Q: What chemical problem does this site on 5-hydroxyisourate hydrolase from Myliobatiformes pose?

A: Its strands and loops mix nonpolar side chains with polar groups, so a binder must cover greasy patches without leaving buried polar atoms unpaired. All structures and outcomes here are computed, so every statement about binding is a prediction rather than a measurement.

Q: Both chains are numbered sequentially, without antibody numbering. The target is: MTAPRLQHIQHHLVTSEKSNSWERDMSQSPLTTHALNTARGIPAARLAVTVSRLENEGWKEVARGVTNSDGRCPGLLTSQTFIPGIYKMKFATDEYWQSLKVASFYPYVEIVFNISDTSQKYHIALLLNPFSYTTYRGS

The starting nanobody is: DVQLVESGGGVVQPGGSLRLSCVASGYTGEILWKGWYRQAPGKEREKVAHIDHLGLIGYADSAKGRFTISRDESKNTVYLQMNSLRPEDTAAYYCRALLLRDLSWYWGQGTLVTVSS

What does L54V/L56A/R96Q do to this binder?

A: Predicted affinity is far lower, with no reliable pose. Beforehand, the CDR2 leucines only graze the target near Ser132, while Arg96 in CDR3 hydrogen-bonds to the target's Gly41 backbone. Glutamine may fall short of that partner, but the substitutions cannot be separated.

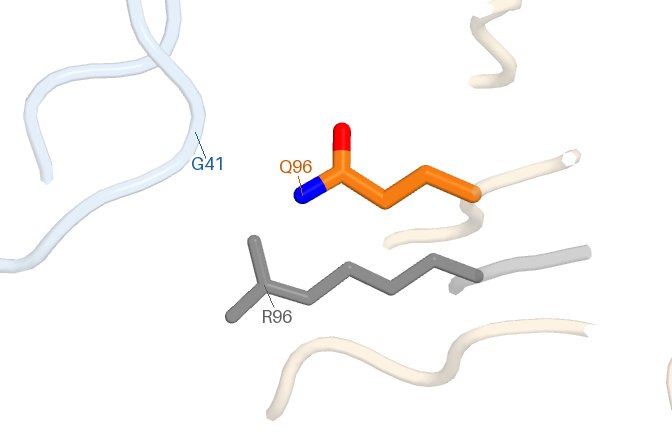
R96Q near target Gly41, with the old side chain gray, the new one orange and target residues blue. The close-ups each come from a single predicted structure, whose polar contacts are dashed; the discussion ignores those that don't recur across predictions.

Q: What about W33F?

A: It is predicted to destabilize the complex greatly. Trp33 in CDR1 lies against target Thr38 and Gly41 and hydrogen-bonds to the Thr38 backbone. Phenylalanine is smaller and lacks the indole NH, which may explain why no convincing pose emerges.

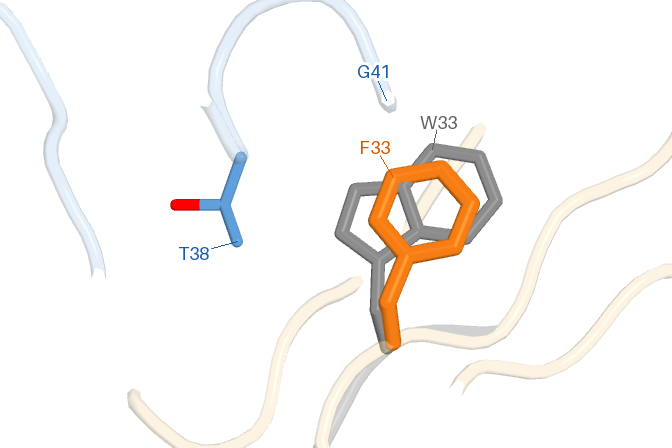
W33F overlaid on the earlier pose, with target Thr38 and Gly41.

Q: And D52N?

A: The modelled interface deteriorates sharply, leaving the pose uncertain. Asp52 in CDR2 hydrogen-bonds to target Asn129. Asparagine is similar in size but neutral, so the carboxylate itself may matter.

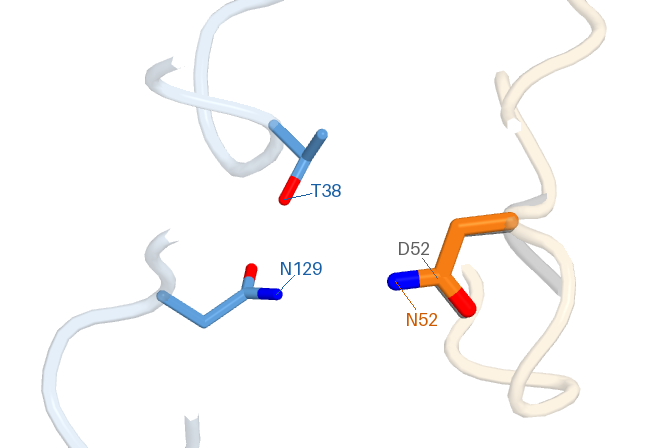
D52N overlaid on the earlier pose, with target Thr38 and Asn129.

Q: How does E30P fare?

A: Predicted affinity is about the same, and the starting design remains the running best. Glu30 in CDR1 only brushes target Tyr136, so losing that contact apparently costs little.

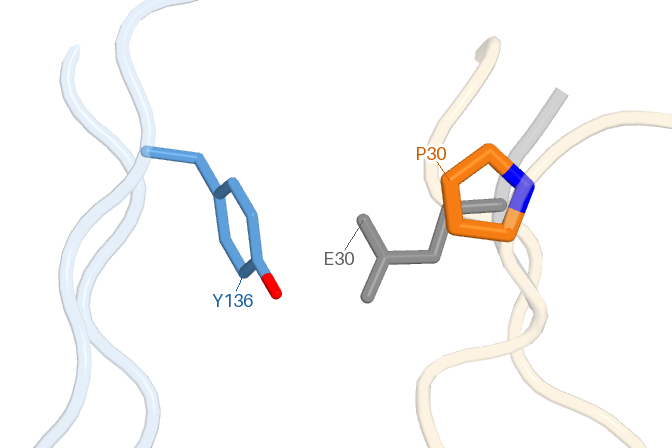
E30P near target Tyr136.

Q: What happens with G58I?

A: The modelled interface improves, and this mutant becomes the running best. Gly58 in CDR2 makes no lasting contact, whereas isoleucine reaches target Ala39, plausibly covering a small nonpolar patch.

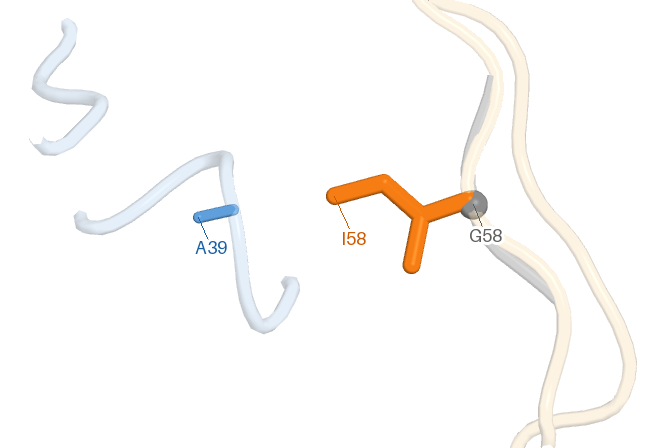
G58I by target Ala39, with the old binder overlaid on the new pose.

Q: What does L103F/S104D/W105F do?

A: Predicted affinity is higher, and these CDR3 substitutions are carried forward. Leu103 touches only target Ala125, whereas Phe103 also meets His123 and Tyr136, and its backbone hydrogen-bonds to His34. Position 104 goes from no stable contact to a salt bridge with target Arg72. Phe105 adds target Leu36 and Ile42 to tryptophan's Gly41 contact.

Elsewhere, binder Tyr37 gains a hydrogen bond to the target's Arg40 backbone, and binder Leu32 leaves target Leu127. Broader packing and charge pairing may both contribute.

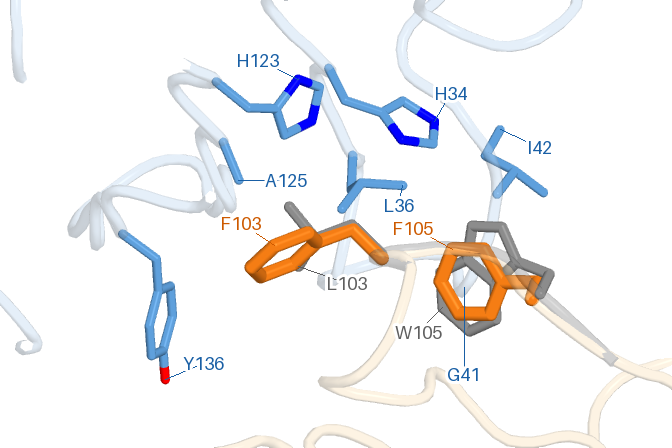
L103F/W105F by target His34, Leu36, Ile42, His123 and Tyr136, with the old binder overlaid on the new pose.

Q: And the reversion F105W?

A: The modelled interface is essentially as good, so the running best keeps phenylalanine. Tryptophan retains target Leu36, Gly41 and Ile42 and adds Pro43, while binder Phe103 gains Leu36. Either aromatic seems to suit this patch.

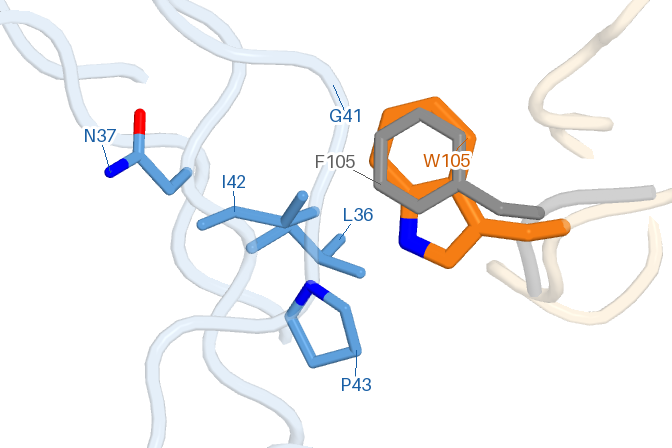
F105W among target Leu36, Gly41, Ile42 and Pro43.

Q: What about L56I/L100R?

A: This pair is predicted to stabilize the complex and joins the running best. Position 56 has no persistent contact either way. In CDR3, Arg100 lies against target Tyr136 as leucine does, and binder Phe103 gains target Leu36. Arginine can stack on aromatic rings, but the contacts do not establish which substitution helps.

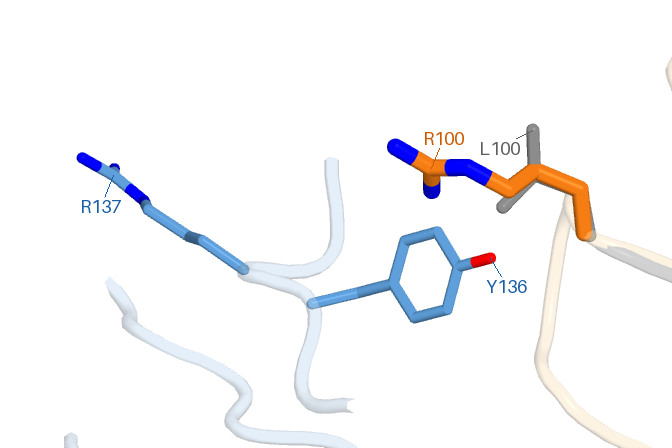
L100R near target Tyr136 and Arg137.

Q: How does F103L/F105W compare?

A: Predicted affinity is much lower. Leu103 keeps only target Ala125, losing the His34 hydrogen bond and the packing against Leu36, His123 and Tyr136. Trp105 keeps only Gly41. New contacts from binder Leu32 to target Leu127 and binder His50 to target Ala39 do not compensate. Since F105W alone is tolerated in a similar background, losing Phe103 is the likelier cause.

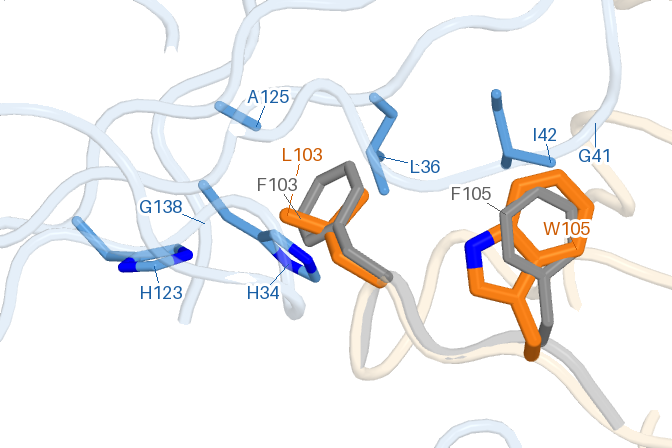
F103L/F105W by target His34, Leu36, Gly41, His123 and Ala125, with the old binder overlaid on the new pose.

Q: What follows from D52E/F103I/D104L?

A: The modelled interface deteriorates severely, and no dependable pose is found. The mutant lengthens Asp52, now only grazing target Asn129, removes the ring at 103, and discards the charge that pairs with target Arg72. Any of these could contribute.

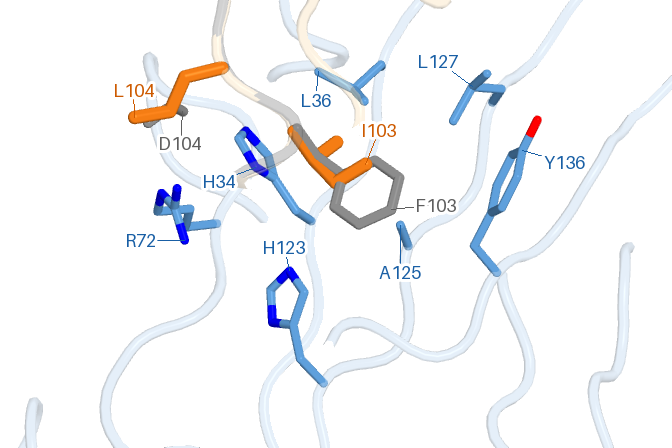
F103I/D104L overlaid on the earlier pose, with target His34, Arg72, His123 and Tyr136.

Q: And D52T alone?

A: It is predicted to destabilize the complex strongly, with no trustworthy pose. Asp52's faint contact with target Asn129 hardly explains this. Since asparagine also fares poorly, aspartate's particular charge and geometry may help organize CDR2.

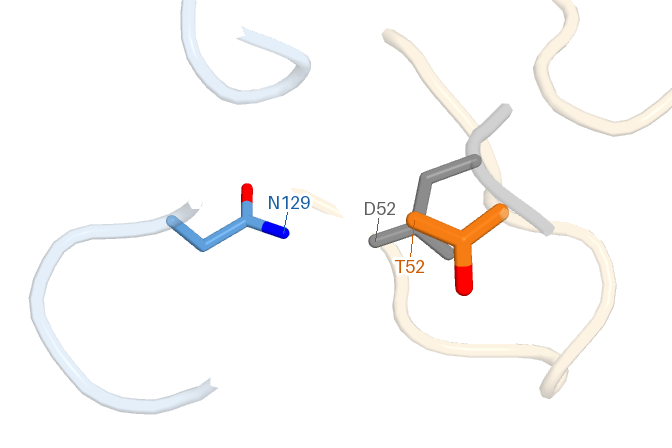
D52T near target Asn129.

Q: What does L32T do?

A: Predicted affinity is markedly lower. Leu32 in CDR1 rests against target Tyr136, which the shorter, more polar threonine scarcely reaches. Binder Phe103 also loses target His123, suggesting that Leu32 supports the neighbouring packing.

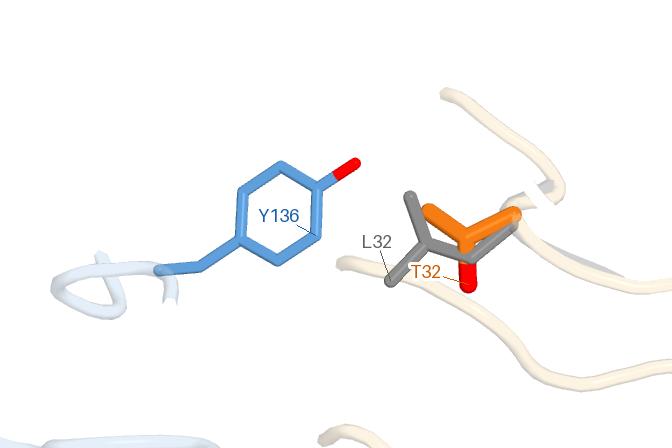
L32T by target Tyr136, with the old binder overlaid on the new pose.

Q: How about R100V/F105M?

A: The modelled interface deteriorates greatly, and the pose is unresolved. Valine has less reach than arginine toward target Tyr136, and methionine offers no flat ring to target Leu36, Gly41 and Ile42. Neither effect is isolated.

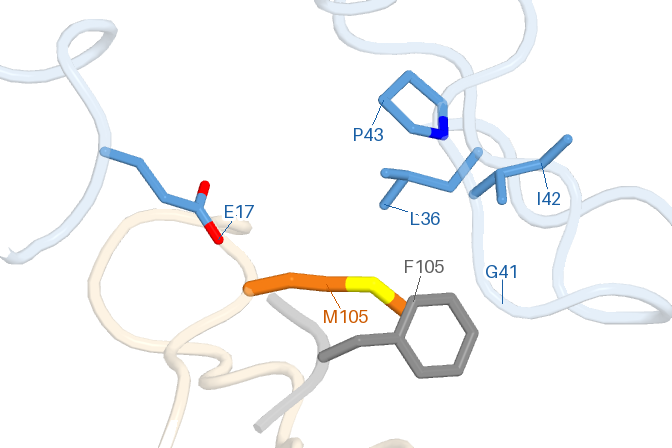
F105M near target Leu36, Gly41, Ile42 and Pro43.

Q: What happens with F105S?

A: Predicted affinity is far lower, without a credible pose. Small, polar serine probably cannot cover the Leu36, Gly41 and Ile42 patch on the target as phenylalanine and tryptophan do.

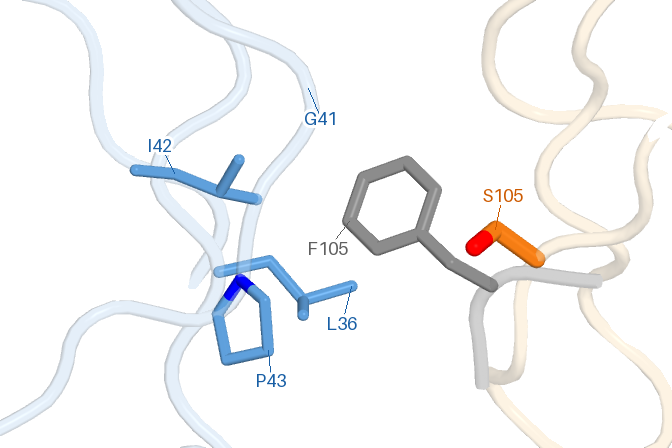
F105S near target Leu36, Gly41, Ile42 and Pro43.

Q: And H53Y/F103H/F105Q?

A: Together they are predicted to destabilize the complex substantially, leaving no settled pose. His53 in CDR2 touches target Leu127 and hydrogen-bonds to Thr134, an arrangement that bulkier tyrosine could disturb. Both packing phenylalanines also give way to more polar residues, so the cause may be shared.

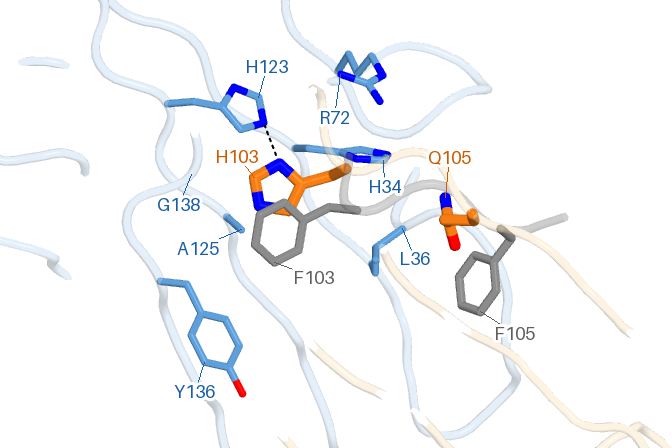
F103H/F105Q near target His34, Leu36, His123, Ala125 and Tyr136.

Q: What does K34G do?

A: The modelled interface improves, making this the running best. The binder's position 34, in CDR1, has no sustained target contact before or after. Binder His53 gains target Thr38, framework Lys47 shifts its hydrogen bond from the target's Ala39 backbone to that of Arg40, and binder Tyr37 loses its bond there. The effect seems indirect, perhaps letting nearby residues resettle.

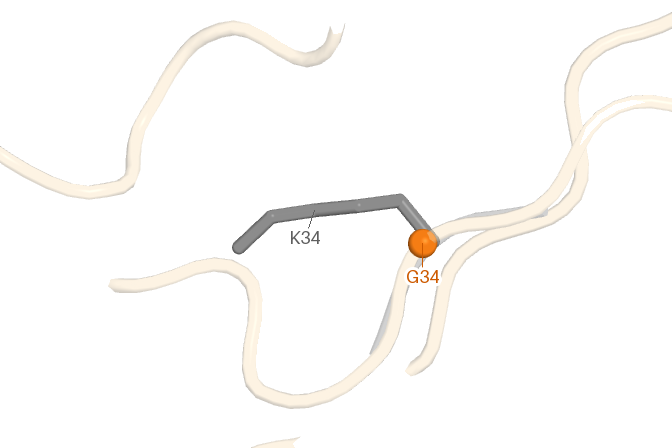
K34G, with no target residue close enough to be drawn.

Q: Which design is best overall?

A: The one carrying K34G/L56I/G58I/L100R/L103F/S104D/W105F, with a confidently modelled interface and far higher predicted affinity than the start. Its sequence is: DVQLVESGGGVVQPGGSLRLSCVASGYTGEILWGGWYRQAPGKEREKVAHIDHLGIIIYADSAKGRFTISRDESKNTVYLQMNSLRPEDTAAYYCRALLRRDFDFYWGQGTLVTVSS

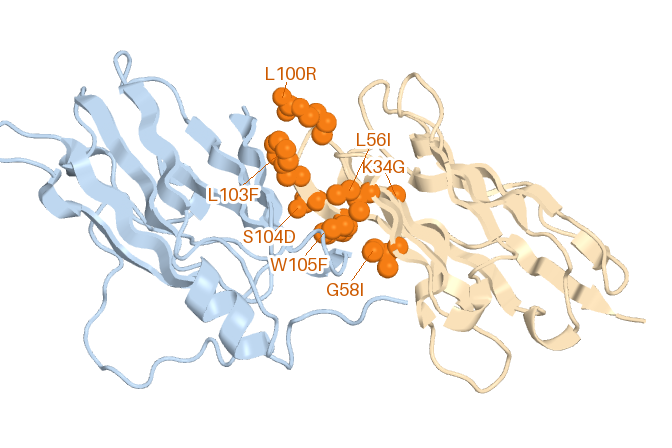
The final complex, with the target pale blue, the binder pale orange and side chains that differ from the start as orange spheres.

Q: What does this target want from a binder?

A: The predictions favor aromatic packing from CDR3: phenylalanine at 103 over target His123, Ala125 and Tyr136, and phenylalanine or tryptophan at 105 over target Leu36, Gly41 and Ile42. They also favor binder Leu32 against target Tyr136, Trp33 at the target's Thr38 backbone, and Asp52 near target Asn129. Glycine at 34 and isoleucine at 58 help in the models, though neither holds a steady target contact in the final complex.

Other binder residues contribute contacts but are not tested singly: His53 with target Thr134, Lys47 and Arg96 with the Arg40 and Gly41 backbones, Leu98 with Leu36 and Leu127, Arg100 with Tyr136, and Asp104 with Arg72. The predictions argue against small polar residues at 32 or 105, aliphatic ones at 103, and even conservative replacements of Trp33 or Asp52.